The surface this binder covers lies near the start of the target, a DUF3800 domain-containing protein from Rhizobiaceae; the chain shown may be only one domain of it. The patch is mostly greasy, built from small and aromatic side chains on helices, with a glycine-containing loop and a few charged residues at its edges. The binder is a minibinder of 84 residues, folded as a bundle of short helices. The structures here are models, and every gain or loss in binding is a computed prediction, not a laboratory result.

Target: MSEFRLAFPACVVAGKHRLTAEDIVLLRKHAFPEGIRTSQDVGAMLALNNSCPEKCAEWNAFFVEQLAGFIVNHTHPQGSLDDINVAWIMRMFTTDGVVNSALELELILHIMELSADVPGELRALALDQLRLAITDGIGGYKQSRAVDRRSITRQDVDFTMRIFRSIAAGGVIAVAPAEYGVFQQIEQATLPAANHPHWAGIMAAVELLDRFEPRRSRWLRIVDEEPVAQAAVA

Starting design: MAEFIKKLLEILEKYKGEVNEDFVDDVRELAKEFDFNMELINFFLDGGDFDKLKEEREKLGKDEFYKAHKEIAEDIYEFYKERE

A model of the two together, with the target as the first chain:
């Protein structure tokens, strides 16, 4: 297929002020026949999302699917996230720490679910959207939160576990200081007696990472190299 | 939408693969006639995308560039014509 297919078909679709299920068919066929692979593809996705006020469920799924897959699997480090990726995500999808929309929050959550390693700063950002919804009534989570009250609901428990289940092990959720700080702020903003009963279980499981953890947890452990000193012979 | 694409095909035939400011201006004016989202249209035509369109034209040559874009526009035309 021709190299022009990215710009021209996207212009045709964009002219309608809305994104329909039929438009997604054409975008898949003509704009992104192999999915999004380049910075120009990302730019097109963002332009469509920001400028087409009428959207559909098919667009929301396509947007999340394509951008999460690209960020995780088609940028370095592949299959994981680093600080550069997190900085880019925050620059593109947040304003002063507030995730811009429910759709962009869903994108961030999906990125974290696809990634083998997630920096704690990104989990802290995601959890902070719960705090912002409760304390200030703003943010991407507020836009999708079913109940407007200052206590933790079942939905809030499920949201929190979605962020942290990948690092929950042995009844413990071991977190970095940024994440721990957000948990403390939520605890301060709510009343334990009014919160969903499972929230107490989450708070009991949350532990601050030991700052005296072996430095090897922050450095590569080269298992087959050190203990035998035979790496020096080979 | 079908009517827009039909007129876009006329512009493609007029320029026969040449990518210049007159081509882009004709596309922009057609989009304006149909009350398109001009912020988004200009994003695709004015930013880095116009330079990339010229680069693709240079890589493909005039005839292949025209053929490829005509083929895409005809497919989109038939798609919308069946649904309108």
């Amino acid at each position: 297929m021709s190299e022009f297919r990215l710009a021209f078909p996207a212009c045709v679709v964009a002219g309608k002020h809305r994104l329909t299920a039929e438009d997604i068919v054409l975008l898949r066929k003509h704009a992104f026949p192999e999915g999004i692979r380049t910075s120009q593809d990302v730019g097109a996705m963002l332009a469509l999302n920001n400028s087409c006020p009428e959207k559909c469920a098919e667009w929301n799924a396509f947007f999340v699917e394509q951008l999460a897959g690209f960020i995780v699997n088609h940028t370095h480090p592949q299959g994981s996230l680093d600080d550069i990726n997190v900085a880019w995500i925050m620059r593109m999808f947040t304003t002063d720490g507030v995730v811009n929309s429910a759709l962009e929050l869903e994108l961030i959550l999906h990125i974290m679910e696809l990634s083998a390693d997630v920096p704690g700063e990104l989990r802290a950002l995601a959890l902070d959207q719960l705090r912002l919804a409760i304390t200030d009534g703003i943010g991407g989570y507020k836009q999708s939160r079913a109940v407007d009250r200052r206590s933790i609901t079942r939905q809030d428990v499920d949201f929190t576990m979605r962020i942290f289940r990948s690092i929950a092990a042995g009844g413990v959720i071991a977190v970095a200081p940024a994440e721990y700080g957000v948990f403390q702020q939520i605890e301060q903003a709510t009343l334990p007696a009014a919160n969903h009963p499972h929230w107490a279980g989450i708070m009991a499981a949350v532990e601050l990472l030991d700052r005296f953890e072996p430095r090897r947890s922050r450095w590569l452990r080269i298992v087959d190299e050190e203990p035998v000193a035979q790496a020096a012979v080979a | 939408m079908a009517e827009f694409i039909k007129k876009l095909l006329e512009i493609l035939e007029k320029y026969k693969g040449e990518v210049n400011e007159d081509f882009v201006d004709d596309v922009r004016e057609l989009a304006k006639e149909f009350d398109f989202n001009m912020e988004l249209i200009n994003f695709f035509l004015d930013g880095g995308d116009f330079d990339k369109l010229k680069e693709e034209r240079e890589k493909l040559g005039k005839d292949e560039f025209y053929k490829a874009h005509k083929e895409i526009a005809e497919d989109i035309y038939e798609f919308y014509k069946e649904r309108e």

In the starting model, binder helix 3 lay over the target's small residues, with F44 against A10, C11, A14 and A44, and F43 against G43 and A47. Binder L8 and L12 met the target's F8. The loop before helix 3 ran along the target's G15 and H17, where the backbones of binder D35 and N37 each hydrogen-bonded to H17. Helix 5 supplied I72, I76 and F79 for greasy contacts, D75 for a salt bridge with target K29, and Y80 for a hydrogen bond to target D23.

Each step below tried one swap on the best design so far, called the template. The first template was the starting design.

## Step 1: A73F

A73F was predicted to leave the binder's hold on the target as it was, compared with the template. Position 73 sits on helix 5, where alanine only grazed the target's F8. The phenylalanine reached both F8 and V12, and binder L53 also met F8, but binder H69 let go of it. The new greasy contact may have been offset by that rearrangement. The template stayed the starting design.

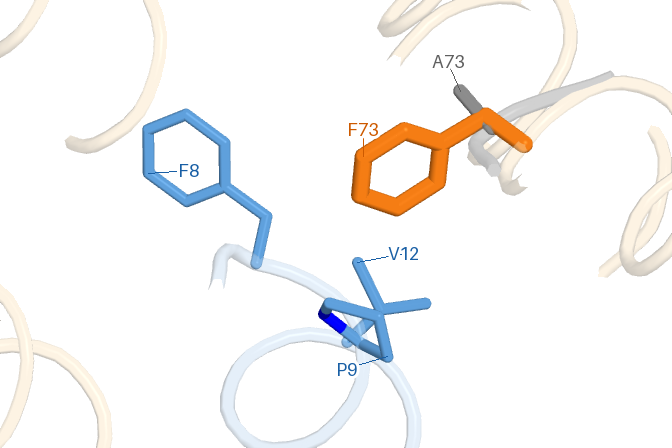
Close-up of A73F, with the old side chain in gray, the new one in orange and target residues F8, P9 and V12 in blue. Each close-up shows one of several predicted models, with close polar atoms joined by dashes; the description keeps to bonds found in a majority of the models.

## Step 2: I72Y

Of the two, the template and the I72Y variant, the better predicted binder was the template. On helix 5, I72 had rested against the target's M1, R5 and H30. With tyrosine there, the modelling gave no placement reliable enough to read contacts from. Tyrosine is larger and carries a polar hydroxyl, so it may have suited this spot less well than compact isoleucine. The template kept I72.

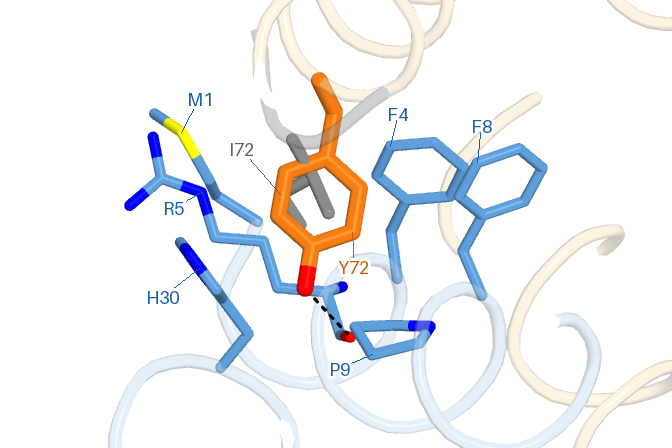
Close-up of I72Y with target residues M1, F4, R5, F8, P9 and H30.

## Step 3: F36M

After F36M, the predicted affinity for the target was higher. Position 36 is in the loop before helix 3, and both side chains lay against the target's G15. Elsewhere, binder I72 gained P9, while binder L53 and H69 each lost F4. That tally does not explain the gain. One possibility is that methionine, greasy but not a rigid ring, settled more easily against the glycine loop. M36 was carried forward into a new template.

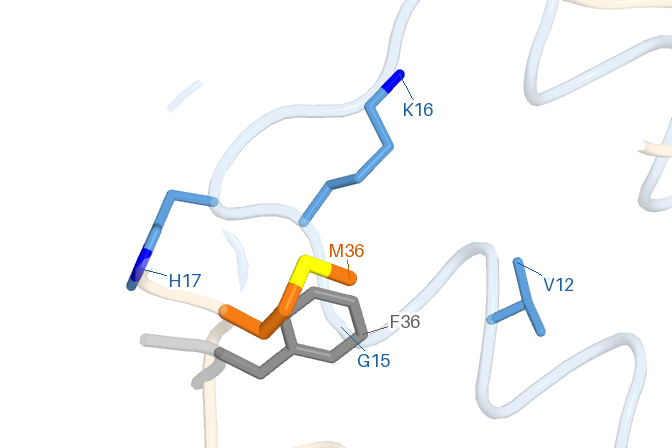
Close-up of F36M with target residues V12, G15, K16 and H17.

## Step 4: F79H

F79H was predicted to leave the binder's hold on the target looser than the template's. F79, on helix 5, had covered the target's E22, V25 and L26; histidine kept only L26. Binder R83 picked up a contact with E22, which evidently did not make up the difference. Histidine is smaller and more polar than phenylalanine, and so probably a poorer cover for V25 and L26. The template kept F79.

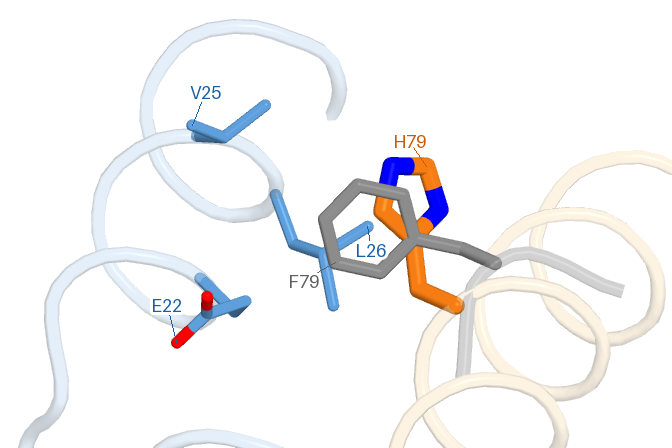
Close-up of F79H with target residues E22, V25 and L26.

## Step 5: M36H

Of the two, the template and the M36H variant, the better predicted binder was the template, by a wide margin. M36 had lain against the target's G15, and the histidine variant could not be placed with any certainty, so its contacts are unknown. Histidine's polar ring may be a poor replacement for a greasy side chain here. The template kept M36.

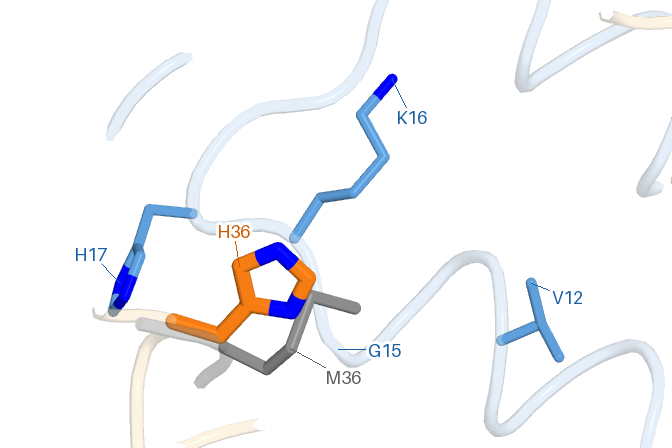
Close-up of M36H, laid onto the earlier design's pose, with target residues V12, G15, K16 and H17.

## Step 6: H69F

After H69F, the predicted affinity for the target was about the same. H69, on helix 5, had touched the target's L6 and F8; phenylalanine touched F4 and F8 instead. Around it, binder L53 and F65 gained F4, and I72 exchanged P9 for F8. Both histidine and phenylalanine are aromatic, which may be why either could sit beside the target's phenylalanines. The template kept H69.

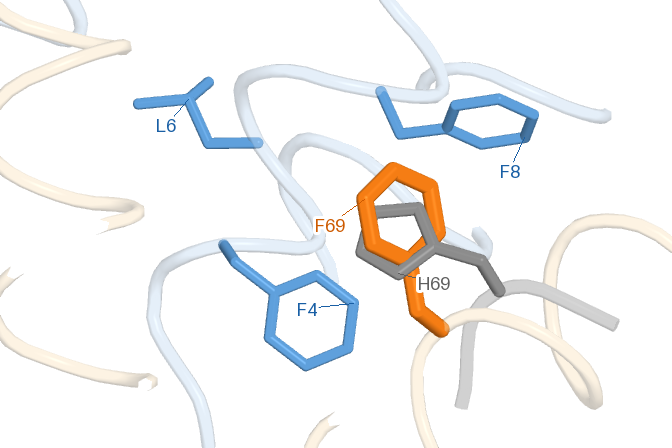
Close-up of H69F with target residues F4, L6 and F8.

## Step 7: L8D

L8D was predicted to leave the binder's hold on the target far looser than the template's. L8, on helix 1, had pressed against the target's F8, a greasy pairing. No dependable placement emerged for the aspartate variant. A negative charge is costly to bury beside an aromatic ring, which is a likely reason for the drop. The template kept L8.

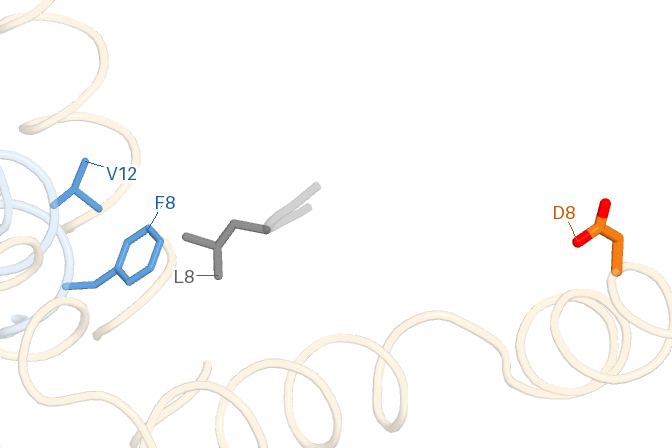
Close-up of L8D, laid onto the earlier design's pose, with target residues F8 and V12.

## Step 8: F44Y

Of the two, the template and the F44Y variant, the better predicted binder was the template. F44, on helix 3, had filled a space lined by the target's A10, C11, A14, A44 and L48. Tyrosine held on to C11 alone, though binder K52 gained F4. The two side chains differ by a single hydroxyl, and that polar group probably fits badly among such greasy neighbors. The template kept F44.

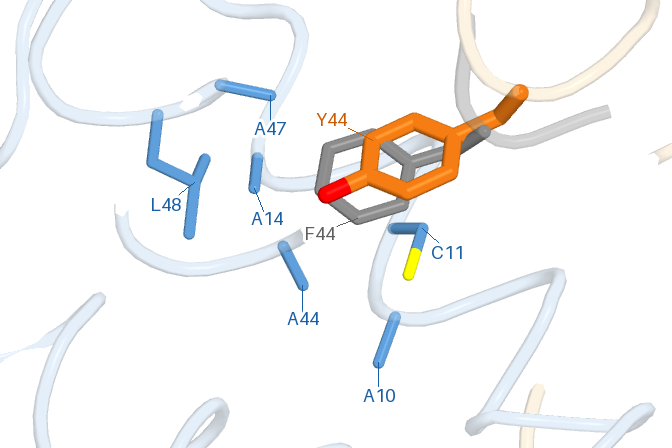
Close-up of F44Y with target residues A10, C11, A14, A44, A47 and L48.

## Step 9: M36R

After M36R, the predicted affinity for the target was far lower. This was the same loop position as in steps 3 and 5, where M36 touched the target's G15. The arginine variant had no trustworthy placement. Arginine is long and positively charged, and the target's own K16 is next to G15, so repulsion between like charges may have contributed. The template kept M36.

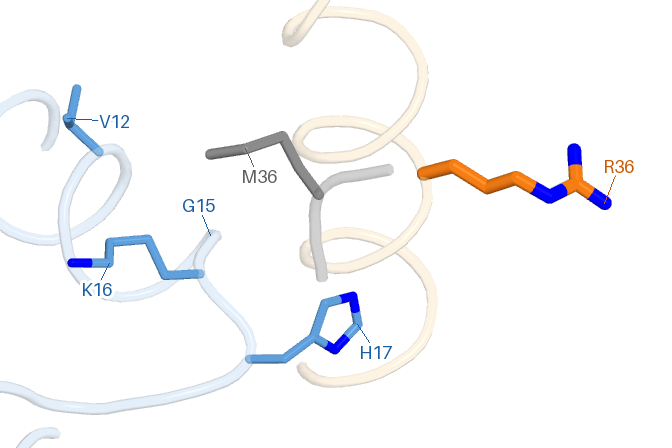
Close-up of M36R, laid onto the earlier design's pose, with target residues V12, G15, K16 and H17.

## Step 10: L60K

L60K was predicted to leave the binder's hold on the target far looser than the template's. L60, near the end of helix 4, had rested on the target's F4. The lysine variant could not be positioned confidently. Trading a greasy side chain for a charged one probably gave up a favorable contact with that phenylalanine. The template kept L60.

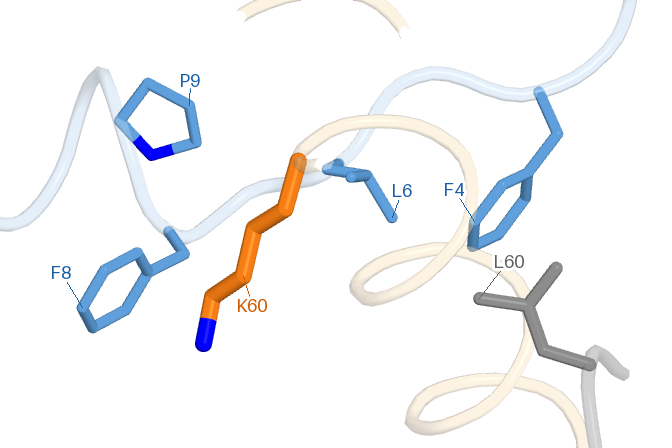
Close-up of L60K, laid onto the earlier design's pose, with target residues F4, L6, F8 and P9.

## Step 11: K59P

Of the two, the template and the K59P variant, the better predicted binder was the template, again by a wide margin. K59, also on helix 4, had leaned on the target's F4. The proline variant gave no clear placement. Proline tends to break helices, so the damage may have been to the binder's own shape more than to this one contact. The template kept K59.

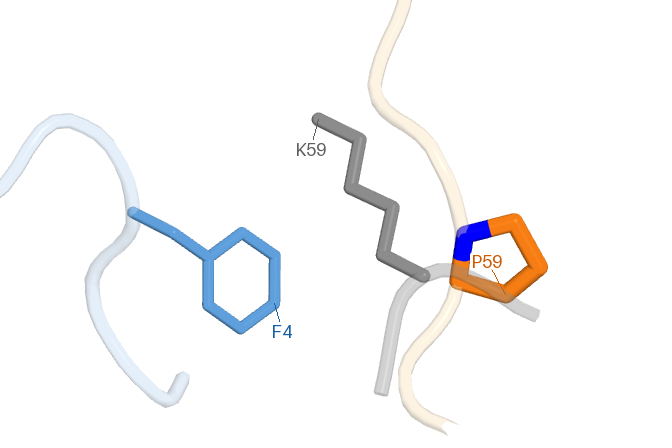
Close-up of K59P, laid onto the earlier design's pose, with target residue F4.

## Step 12: D35Y

After D35Y, the predicted affinity for the target was far lower. D35 sits in the loop before helix 3, and its backbone had hydrogen-bonded to the target's H17. No firm placement was found for the tyrosine variant. Because the known bond came from the backbone, the contacts alone do not explain the loss; a bulky ring may have disturbed the loop. The template kept D35.

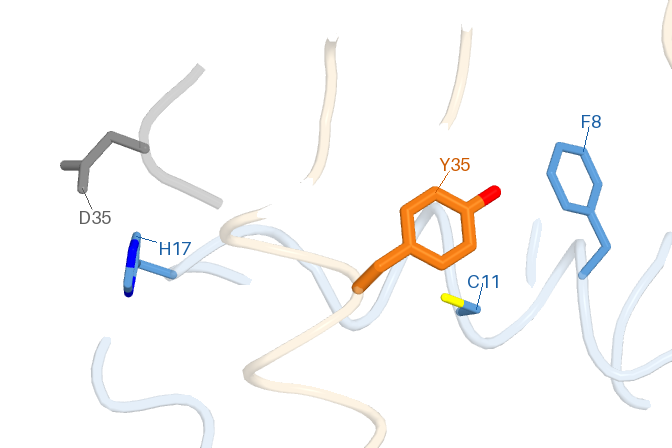
Close-up of D35Y, laid onto the earlier design's pose, with target residues F8, C11 and H17.

## Step 13: N37D

N37D was predicted to leave the binder's hold on the target looser than the template's. N37 had shared a backbone-to-backbone hydrogen bond with the target's G15, lain against G15 and H17, and used its side chain to hydrogen-bond to the backbone of S51. Aspartate kept only a hydrogen bond to S51. Binder H69 gained F4, while F44 lost A14. Aspartate's charge probably suits this spot less than asparagine's neutral amide. The template kept N37.

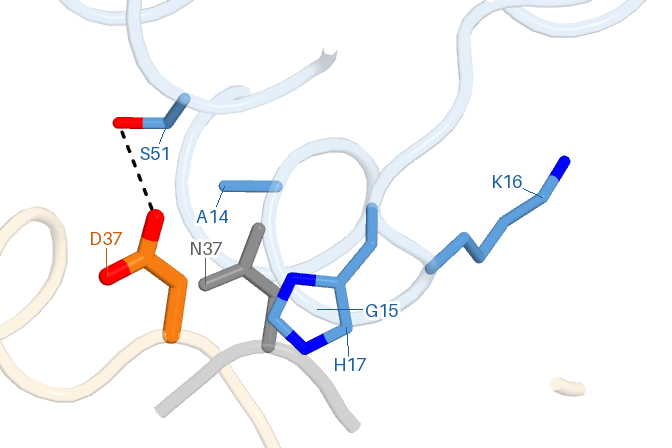
Close-up of N37D with target residues A14, G15, K16, H17 and S51.

## Step 14: M1L

Of the two, the template and the M1L variant, the better predicted binder was the template. M1, at the binder's loose front end, had touched the target's K16; leucine touched K16 and V13 as well. Binder F44, meanwhile, lost L48. Both side chains are greasy, and the local contacts do not account for the result. The template kept M1.

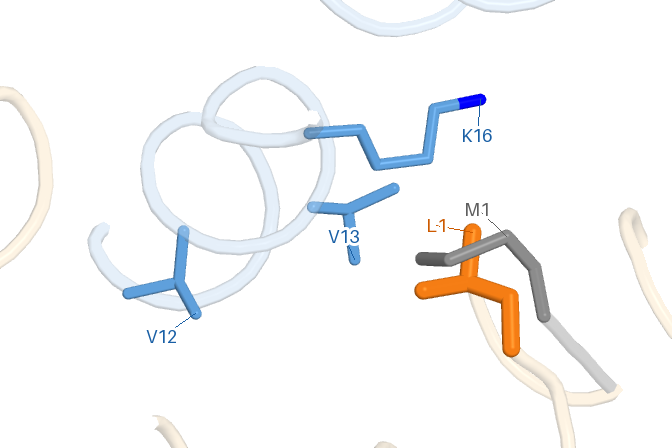
Close-up of M1L with target residues V12, V13 and K16.

## Step 15: A73F

After A73F, the predicted affinity for the target was far higher. This was the swap from step 1, now made beside M36 instead of F36. A73 had no steady contact with the target, whereas F73 covered F8, P9 and V12. The backbone of binder M36 also gained a hydrogen bond to H17, and the side chain of N37 gained one to the backbone of K16. Greasy cover probably helped, but the contrast with step 1 suggests its value depended on the surroundings. F73 joined M36 in a new template.

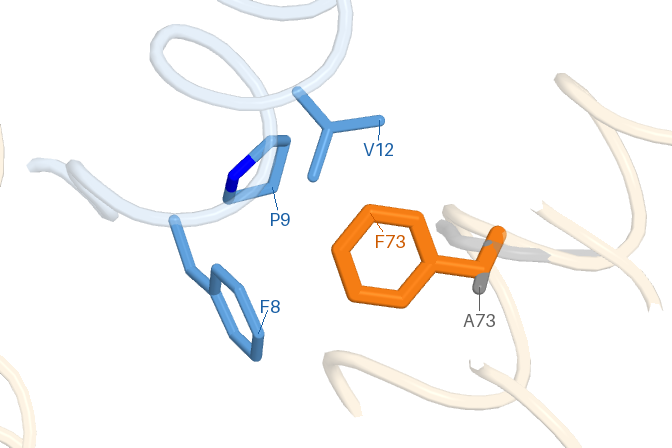
Close-up of A73F on the later template, with target residues F8, P9 and V12.

## Step 16: F23H

F23H was predicted to leave the binder's hold on the target far looser than the template's. F23, on helix 2, had only skimmed the target's F8, and histidine had no steady contact at all. Yet the whole pose shifted: binder L8 and V27 lost F8, and the backbone of M36 lost its bond to H17, while I5, M36 and L40 gained V12, G15 and A14 respectively. So slight a contact cannot explain so large a loss; greasy F23 may matter more for the binder's own packing. The template kept F23.

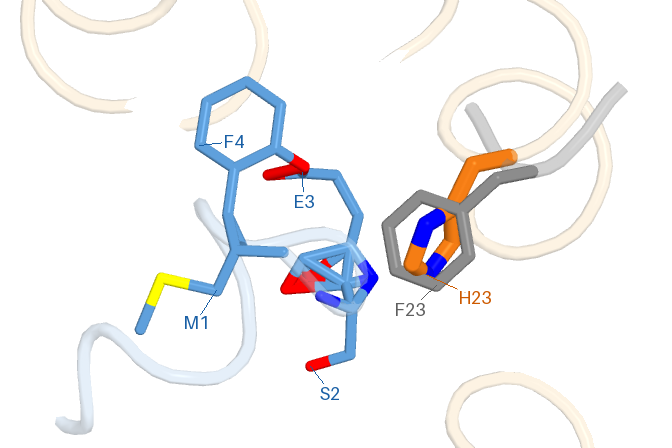
Close-up of F23H, with the old binder laid onto the new pose and target residues M1, S2, E3 and F4.

## Step 17: F73E

Of the two, the template and the F73E variant, the better predicted binder was the template, by a wide margin. F73 had covered the target's F8, P9 and V12; glutamate made only faint contact with them. The hydrogen bonds from the M36 backbone to H17 and from the N37 side chain to the backbone of K16 also vanished, despite new contacts from I5, M36 and L40. A charged side chain is a poor match for this greasy patch. The template kept F73.

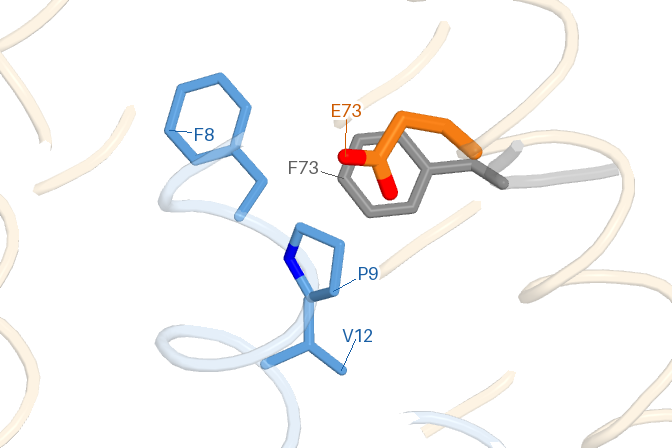
Close-up of F73E with target residues F8, P9 and V12.

## The best design

The best design overall was the one from step 15, which differs from the start by F36M and A73F. Its predicted binding was far stronger than the starting design's.

Best design: MAEFIKKLLEILEKYKGEVNEDFVDDVRELAKEFDMNMELINFFLDGGDFDKLKEEREKLGKDEFYKAHKEIFEDIYEFYKERE

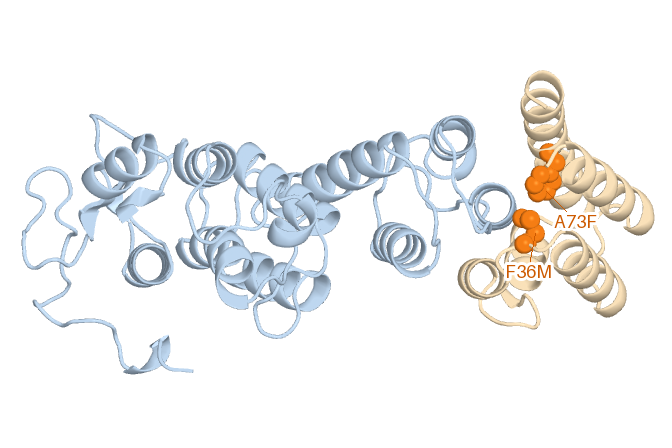
The whole final complex, with the target in pale blue, the binder in pale orange and the side chains that differ from the start as orange spheres.

## What this target wants

The predictions favor a binder that keeps greasy side chains over the target's greasy face. Leucine at 8 and 60, isoleucine at 72, and phenylalanine at 44 and 79 each outranked the more polar or charged replacement tried there. Position 69 was more tolerant, with histidine and phenylalanine ranking about level.

Position 73 deserves phenylalanine when methionine is at 36. Beside F36 the same swap brought no predicted gain, so the two positions are best considered together. Glutamate at 73 is one to avoid. At 36, methionine ranked above phenylalanine, and histidine and arginine fell far behind.

The loop facing the target's G15, K16 and H17 seems to need care. Asparagine at 37 was favored over aspartate, and aspartate at 35 over tyrosine, though the reason for the latter is less clear. Methionine at 1 was favored over leucine, also without a clear explanation. D75 and Y80 make polar contacts with target K29, H30 and D23 that look worth keeping, but no swap tested them.

Finally, the binder's own framework counts. Proline within helix 4 at 59, and histidine in place of F23, were both predicted to be very costly, although neither residue had much contact with the target to lose.